# Mutating a minibinder against a PTS EIIA domain

The target is a PTS EIIA type-1 domain-containing protein from Lactobacillaceae.

Target sequence: MFGFNKHESTDELIAPIDGTIVNLKTVSDPVFAQGMMGDGFAIKPDLSSSELLAPISGKVTVAQGHAVGIERDDGLEFLIHIGIDTVSLKGAPFTIFVKQGKKVKAGTPLVDIDWNQIITNKLDPTVMVLIPNSKTNLGSLNVAEEPVTKNQSIGQATAK

Starting binder sequence: MSKREEAKELAARIKYEDLSEEQRKKLSEILRGLIKNANDEKEQEKLYEELLKILKEILEEKEK

A model of the two together, with the target as the first chain:
Amino acid sequence: MFGFNKHESTDELIAPIDGTIVNLKTVSDPVFAQGMMGDGFAIKPDLSSSELLAPISGKVTVAQGHAVGIERDDGLEFLIHIGIDTVSLKGAPFTIFVKQGKKVKAGTPLVDIDWNQIITNKLDPTVMVLIPNSKTNLGSLNVAEEPVTKNQSIGQATAK
Amino acid sequence: MSKREEAKELAARIKYEDLSEEQRKKLSEILRGLIKNANDEKEQEKLYEELLKILKEILEEKEK
């Protein structure tokens, strides 16, 4: 009998928003697509879904309008980046519910998104879930490329 | 053309898998800094200058 499997439940990822998971290499910005911000995955969002949830539990390390960082208890760092070039909107589309230092659980609302401001400015709304320390700290990332609904279990990220 | 747009153009010309561990670490530090300091225009300008410098150095090494 195995005595312990708790690491698998702490490794779980949930979908932060409704949409379709796609390979990070397909995103239009080469900084992200080539892995310069780490391994990860992307979601083509359902634009009728405006609330972005934490995909994992941890401590908020960054809370900017277009991006929220969360560090998991095992040290794996996550960065949720909303859209491409959306830093240029200077936070206007985003209502942030968290601040640096807050502890959150998977499923905690992080940001409410006004997609109209992103689309009207002709920016790509693709959401990215990135792992900036993946080269040193990520053992495996398993996420299926398929349609998802927010709060759905979508796979696992296991630390080294 | 903005420094951000220039950096994206240079990044598209780089094969990330060909970079040294030192180059990848430096890029990661700069890019993380840009996210962390999104509301500090002076820090943004400094970090984009550093980003453009390293991207240009990488490309010059590849072209030799």
């Amino acid at each position: 009998m195995f005595g312990f499997n708790k690491h698998e439940s702490t490794d779980e990822l949930i979908a932060p928003i409704d949409g379709t998971i796609v390979n990070l290499k397909t995103v239009s910005d080469p900084v992200f697509a080539q892995g310069m911000m780490g391994d990860g995955f992307a979601i083509k969002p359902d634009l009728s879904s405006s609330e972005l949830l934490a995909p994992i539990s941890g401590k908020v390390t960054v809370a900017q309008g277009h991006a929220v960082g969360i560090e998991r208890d095992d040290g794996l760092e996550f960065l949720i980046h909303i859209g491409i070039d959306t830093v240029s909107l200077k936070g206007a589309p985003f209502t942030i519910f968290v601040k640096q230092g807050k502890k959150v659980k998977a499923g905690t609302p992080l940001v409410d998104i006004d997609w109209n401001q992103i689309i009207t400015n002709k920016l790509d709304p693709t959401v990215m879930v990135l792992i900036p320390n993946s080269k040193t700290n990520l053992g495996s990332l398993n996420v299926a490329e398929e349609p998802v609904t927010k709060n759905q279990s979508i796979g696992q990220a296991t630390a080294k | 053309m903005s420094k951000r747009e220039e950096a994206k153009e240079l990044a598209a010309r780089i094969k990330y898998e060909d970079l040294s561990e030192e180059q990848r670490k430096k890029l990661s530090e700069i890019l993380r800094g840009l996210i962390k300091n999104a509301n500090d225009e002076k820090e943004q300008e400094k970090l984009y200058e550093e980003l453009l410098k390293i991207l240009k150095e990488i490309l010059e090494e590849k072209e030799k």

All structures and binding effects described here come from computation, not from experiment.

## Arg32Met

Arg32Met, in the binder's second helix, is predicted to bind more tightly than the starting design. Arginine forms a salt bridge with target Glu77 and rests against Pro132. Methionine gives up the bridge, keeps Pro132 and reaches target Met37, suggesting that nonpolar contact is worth more here than the charge pair. This variant becomes the baseline.

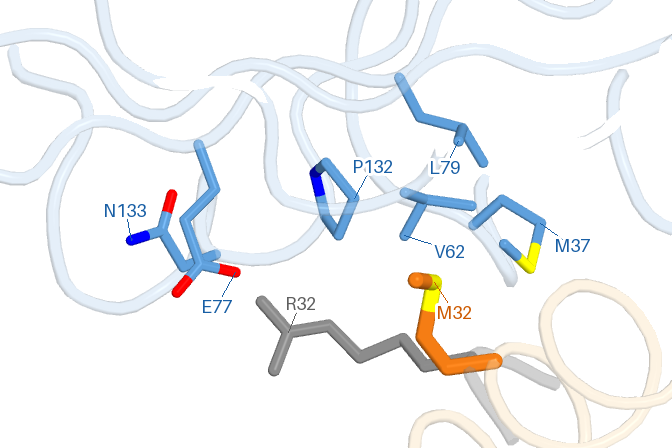
Arg32Met, with the old side chain gray, the new one orange, and target residues including Met37, Glu77 and Pro132 blue. Throughout, dashed lines are the polar contacts of just the one model drawn; some don't hold up in repeat predictions, and the text doesn't count them.

## Tyr16Asp, Ser28Gln and Ala38Tyr

With Tyr16Asp, Ser28Gln and Ala38Tyr, the binder is predicted to bind far more tightly. Asp16, in the first loop, trades contact with target Gly35 and Met36 for a salt bridge to Lys135. In helix 2, where serine had no lasting partner, Gln28 hydrogen-bonds to the backbone of target Met36 and Pro132. In the second loop, where alanine only grazed the surface, Tyr38 lies across target Gln64, Gly65, Lys90 and Gly91; glycines leave room for a flat ring. Any of these could contribute, and all three enter the baseline.

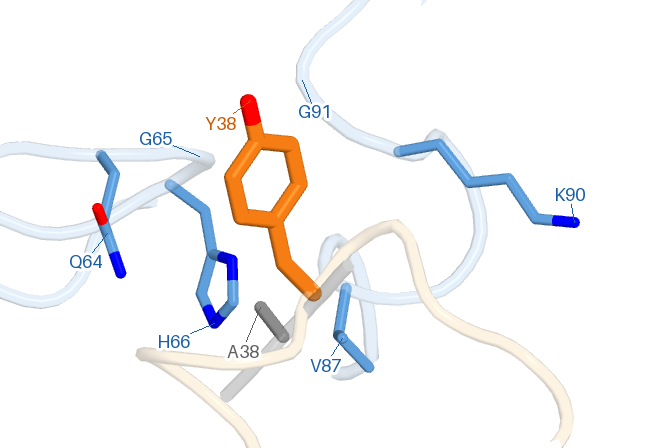
Ala38Tyr with target Gln64, Gly65, Lys90 and Gly91.

## Arg4Lys, Ile35Gln and Tyr38Asp

The variant carrying Arg4Lys, Ile35Gln and Tyr38Asp is predicted to bind far more weakly. Lys4, in helix 1, loses arginine's salt bridge to target Asp85. Gln35, in helix 2, exchanges nonpolar contact with target Ala67 and Leu79 for hydrogen bonds to His66 and His81. Asp38 meets target His66 and Val87 instead of the tyrosine's patch. The new polar contacts apparently cannot repay these losses, and the baseline stands.

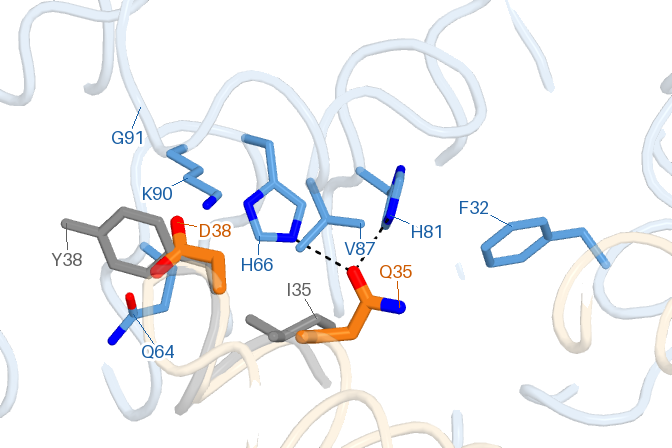
Tyr38Asp and Ile35Gln with target Gln64, His66, His81 and Val87.

## Lys8Arg, Asp16His and Leu19Val

Together, Lys8Arg, Asp16His and Leu19Val weaken predicted binding. Arg8, in helix 1, keeps lysine's salt bridge to target Asp85 and adds one to Asp29. However, His16 loses the bridge to target Lys135, and Val19, in the same loop, loses a faint touch on Met36. The missing charge pair is a plausible cause, though untested alone. None is kept.

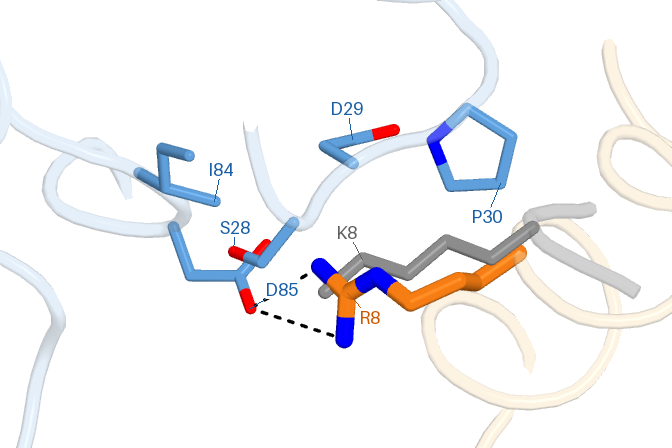
Lys8Arg with target Asp29, Pro30 and Asp85.

## Ile14Val, Leu27Ser and Leu55Trp

Ile14Val, Leu27Ser and Leu55Trp give a design predicted to bind more weakly. The original residues converge on target Met36 from the first loop, helix 2 and helix 3. Val14 retains that contact and Trp55 also reaches target Val31, but Ser27 lets go, as does binder Ala11. Disturbing the nonpolar enclosure around the methionine may be the cost. The baseline is unchanged.

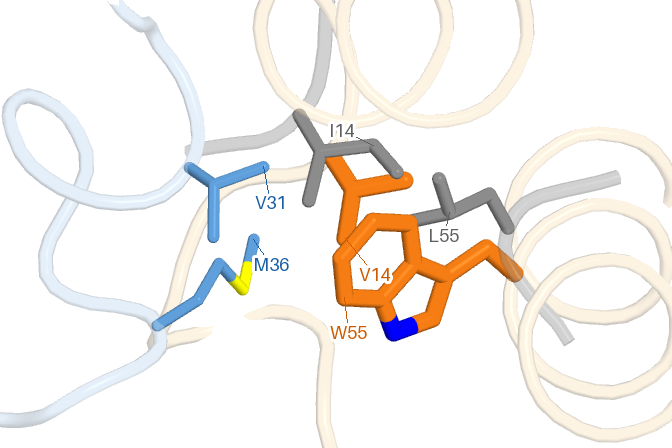
Ile14Val and Leu55Trp with target Val31 and Met36.

## Leu27Ile, Leu34Ile and Asn39Lys

The combination of Leu27Ile, Leu34Ile and Asn39Lys is predicted to bind more tightly. In helix 2, Ile27 contacts target Met36 and Ile34 brushes Val87, just as the leucines do. Lys39, in the second loop, adds only a glancing contact with target Lys90. The contacts do not explain the gain, but all three mutations join the baseline.

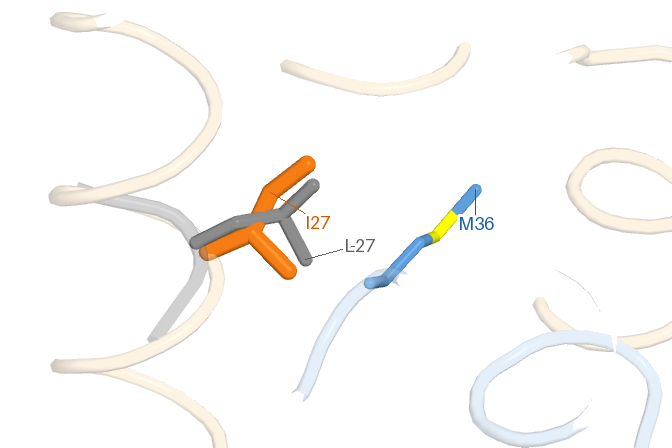
Leu27Ile with target Met36.

## Arg4Gln, Glu41Pro and Glu49Lys

Arg4Gln, Glu41Pro and Glu49Lys leave predicted binding about the same. Gln4 replaces the salt bridge to target Asp85 with a hydrogen bond. In helix 3, Pro41 stays against target Lys90 without glutamate's bridge, and position 49 has no lasting partner either way. Neither bridge seems essential. The baseline stays.

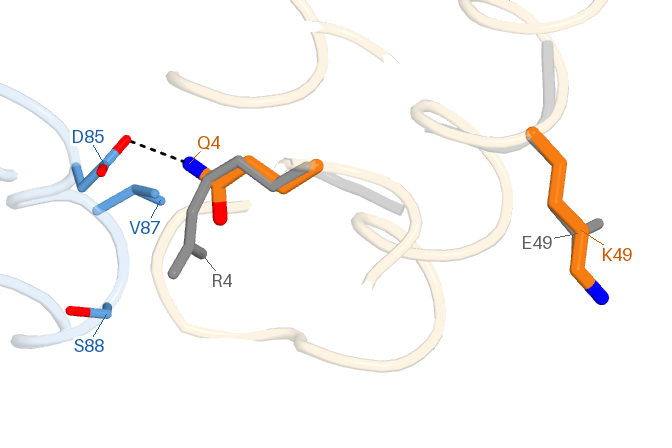
Arg4Gln and Glu49Lys with target Asp85, Val87 and Ser88.

## Leu19Ile, Glu22Lys and Gln44Val

With Leu19Ile, Glu22Lys and Gln44Val, the binder is predicted to bind about as tightly as the baseline. Ile19 firms up a marginal contact with target Met36, and Val44, in helix 3, does likewise with Val87. Position 22, in helix 2, remains unengaged. The added nonpolar contact brings no clear benefit, and the mutations are dropped.

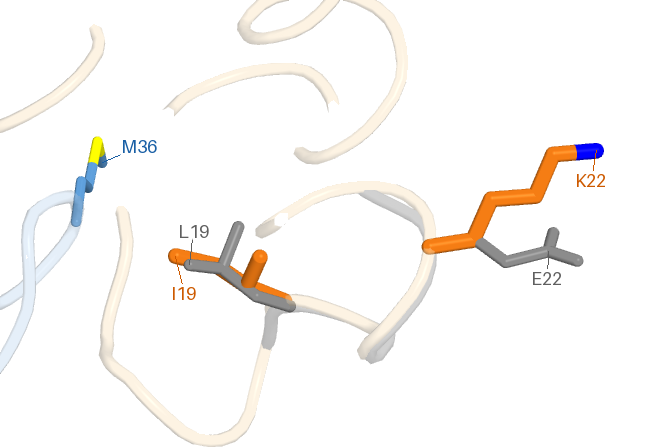
Leu19Ile and Glu22Lys with target Met36.

## Glu21Arg, Ile35Val and Lys36Arg

Glu21Arg, Ile35Val and Lys36Arg, all in helix 2, make little difference to predicted binding. Arg21 loses a faint touch on target Thr136. Val35 no longer reaches target Leu79 but keeps Ala67, perhaps enough for a similarly branched, nonpolar residue. Arg36 preserves the backbone hydrogen bond with target Gln64. The baseline is retained.

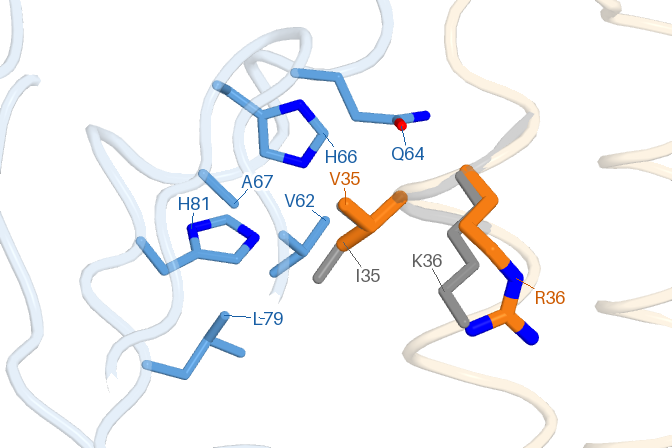
Ile35Val and Lys36Arg with target Gln64, Ala67 and Leu79.

## Glu41Pro

On its own, Glu41Pro is predicted to bind about as well as the baseline. Proline again touches target Lys90 without a salt bridge. Exposed charge pairs compete with water and often add little, which may apply here. Glu41 stays.

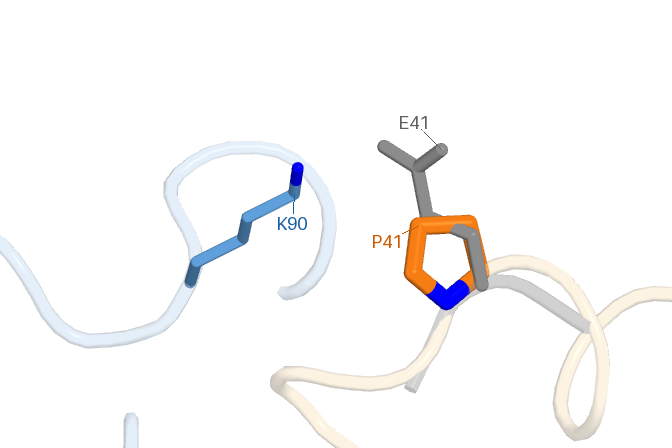
Glu41Pro with target Lys90.

## Leu31Arg, Lys36Phe and Tyr38His

Weaker binding is predicted for Leu31Arg, Lys36Phe and Tyr38His. Arg31, in helix 2, keeps target Val31 and Met37 and adds Phe32, but brings a charge among nonpolar groups. Phe36 leans on target Gln64 without the backbone hydrogen bond, and the smaller ring of His38 misses Gly91. Each could carry a penalty, and none is adopted.

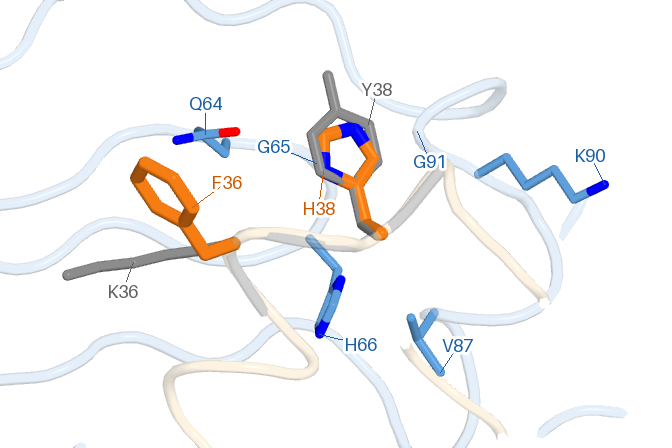
Tyr38His and Lys36Phe with target Gln64, Gly65, Lys90 and Gly91.

## Arg4Ser, Ala12Tyr and Ile35Asp

The Arg4Ser, Ala12Tyr and Ile35Asp variant is predicted to bind more weakly. Ser4 hardly reaches target Asp85. Tyr12, in helix 1, still meets target Pro30 but loses the backbone hydrogen bond with Gln34. Asp35 leaves target Ala67 and Leu79 to hydrogen-bond with His66, echoing the glutamine and hinting that this site prefers hydrocarbon. The baseline holds.

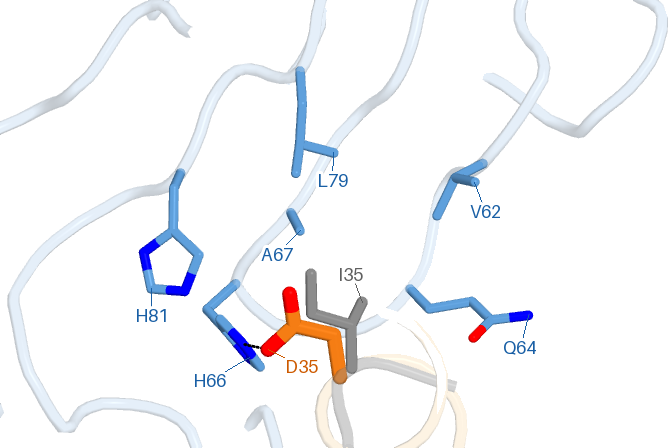
Ile35Asp with target His66, Ala67 and Leu79.

## Ile14Tyr, Gln28Met and Ile35Leu

Ile14Tyr, Gln28Met and Ile35Leu yield a binder predicted to bind far more weakly. Tyr14 keeps target Met36, while Leu35 keeps Ala67 and Leu79 and adds His66. Met28 stays against target Met37 and Pro132 but lacks the amide that hydrogen-bonds to the target backbone. Crowding may also matter, since binder Met32 and Leu55 lose nonpolar contacts. The mutations are discarded.

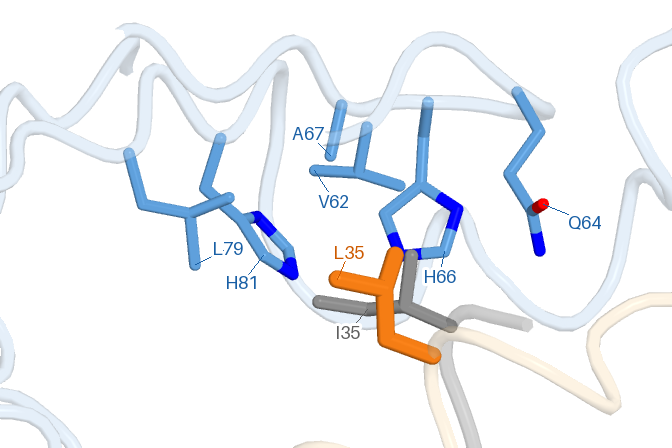
Ile35Leu with target His66, Ala67 and Leu79.

## Leu19Ile

Leu19Ile alone leaves predicted binding essentially unchanged. Isoleucine again sits more firmly against target Met36, which may already be adequately covered. The baseline keeps leucine.

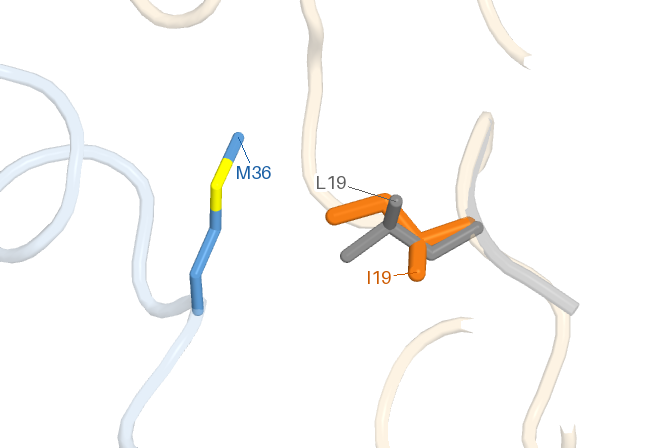
Leu19Ile with target Met36.

## Ile35Ala, Gln44Asp and Tyr48Glu

With Ile35Ala, Gln44Asp and Tyr48Glu, the design is predicted to bind more weakly. Ala35 falls short of target Ala67 and Leu79, and binder Lys36 loses its backbone hydrogen bond with target Gln64. The helix 3 positions 44 and 48 have little or no target contact before or after, so an underfilled site at 35 is a reasonable suspect. The baseline remains.

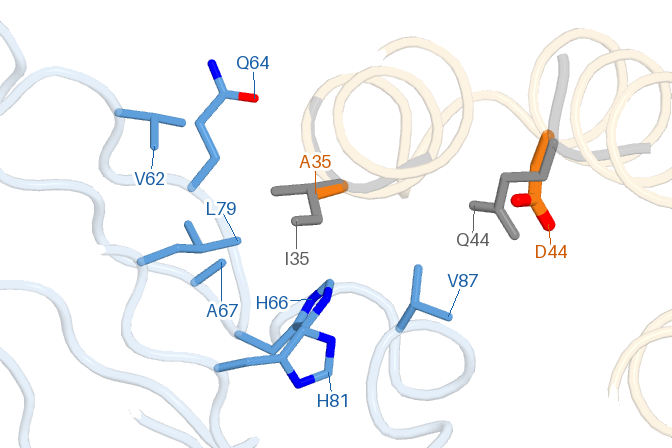
Ile35Ala and Gln44Asp with target Gln64, Ala67, Leu79 and Val87.

## Leu31Ile, Met32Ile and Glu41Asn

Predicted binding holds roughly steady with Leu31Ile, Met32Ile and Glu41Asn. Ile31 keeps target Met37 and trades Val31 for Phe32. Ile32 retains target Leu79 but loses Met37 and Val62, the latter now met by binder Lys36. Asn41 turns the salt bridge with target Lys90 into a hydrogen bond. The nonpolar patch seems to tolerate some reshaping, but nothing is carried forward.

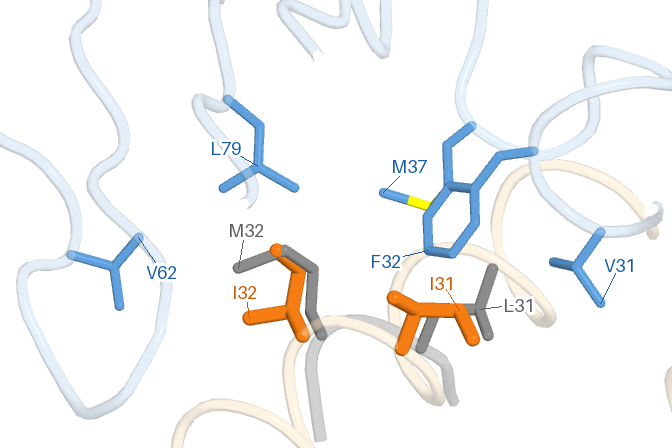
Leu31Ile and Met32Ile with target Val31, Phe32, Met37, Val62 and Leu79.

## Asp16Tyr, Arg24Glu and Tyr38Ser

Asp16Tyr, Arg24Glu and Tyr38Ser are together predicted to bind more weakly. Tyr16 touches target Lys135 without a salt bridge, while Glu24, in helix 2, replaces a like-charge pairing with a bridge to that lysine. Ser38 leaves the tyrosine's patch for target Val87, and binder Ile35 slips off target Ala67 and Leu79. These losses probably outweigh the relieved repulsion. The baseline is kept.

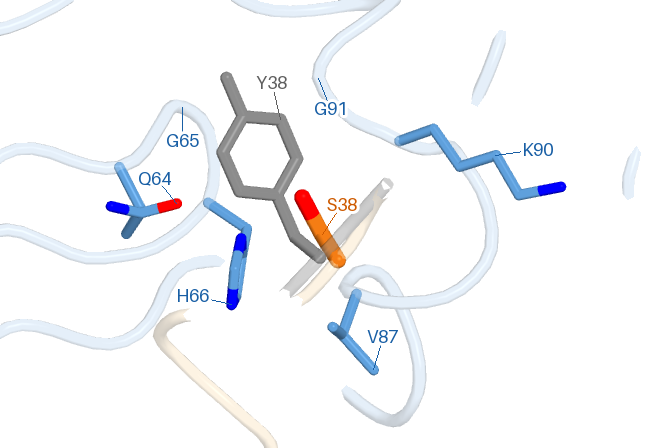
Tyr38Ser with target Gln64, Gly65, Val87, Lys90 and Gly91.

## Ala11Val, Glu21Asp and Gln44Leu

For Ala11Val, Glu21Asp and Gln44Leu, the prediction is weaker binding. Val11, in helix 1, adds target Gln34 to alanine's contacts with Pro30, Val31 and Met36, but binder Leu55 loses target Met36, possibly through crowding. Asp21 drops a faint touch on target Thr136, and Leu44, like glutamine, only skims Val87. None enters the baseline.

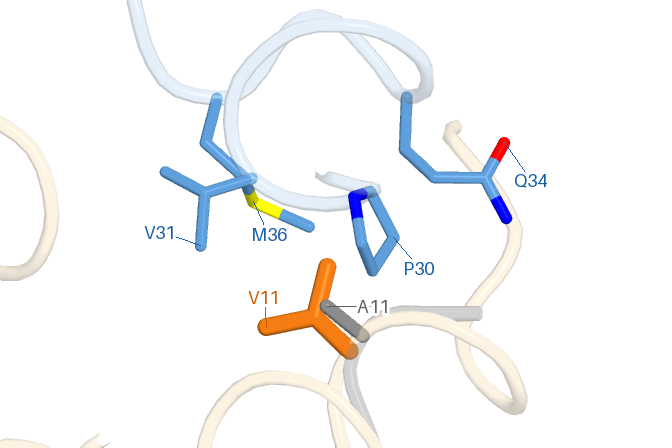
Ala11Val with target Pro30, Val31, Gln34 and Met36.

## Glu9Ala

Glu9Ala is predicted to bind much like the baseline. Neither side chain at this helix 1 position engages the target, so little change is expected. Glu9 stays.

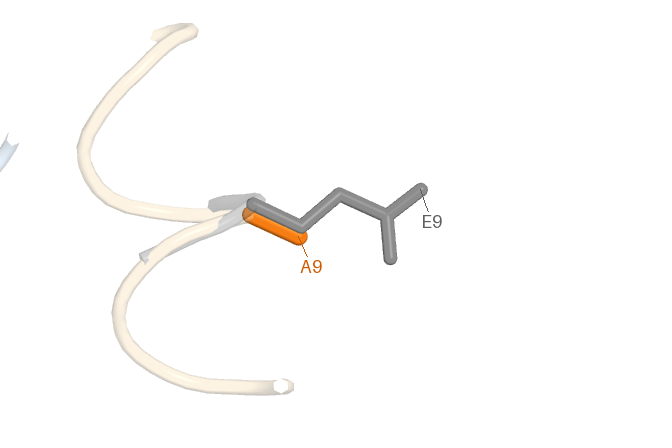
Glu9Ala, with no target residue close enough to be drawn.

## The final design

The best design carries Tyr16Asp, Leu27Ile, Ser28Gln, Arg32Met, Leu34Ile, Ala38Tyr and Asn39Lys. It is predicted to bind far more tightly than the start, through a confidently modelled interface.

Final binder sequence: MSKREEAKELAARIKDEDLSEEQRKKIQEILMGIIKNYKDEKEQEKLYEELLKILKEILEEKEK

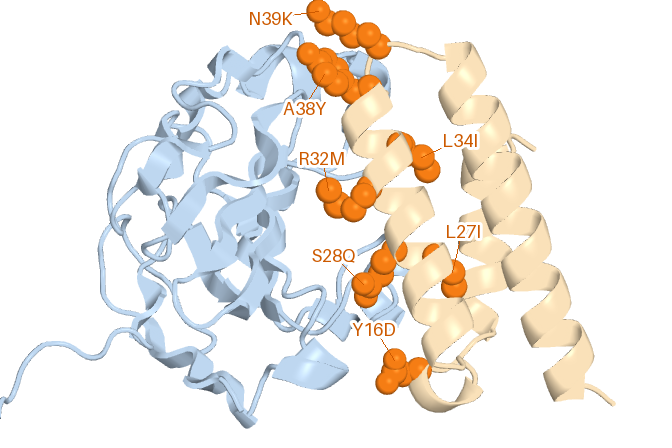
The final complex, with the target pale blue, the binder pale orange and side chains that differ from the start as orange spheres.

## What this target wants

The predictions favor a closely fitted nonpolar core. Binder Ala11, Ile14, Ile27 and Leu55 surround target Met36, while binder Leu31, Met32 and Ile35 cover target Val31, Met37, Val62, Ala67 and Leu79. Methionine outperforms arginine at 32, and isoleucine or valine suits 35.

Around this core, they favor binder Tyr38 over target Gly65 and Gly91, Gln28 hydrogen-bonded to the target backbone, and Asp16 paired with target Lys135. Binder Arg4 and Lys8 complement target Asp85, although glutamine appears tolerated at 4. The salt bridge from binder Glu41 seems dispensable.

The predicted losses caution against polar residues, alanine or leucine at binder position 35, smaller residues at 38, added bulk around target Met36, and removal of the amide at 28. These lessons come from combined mutations, so each remains an inference.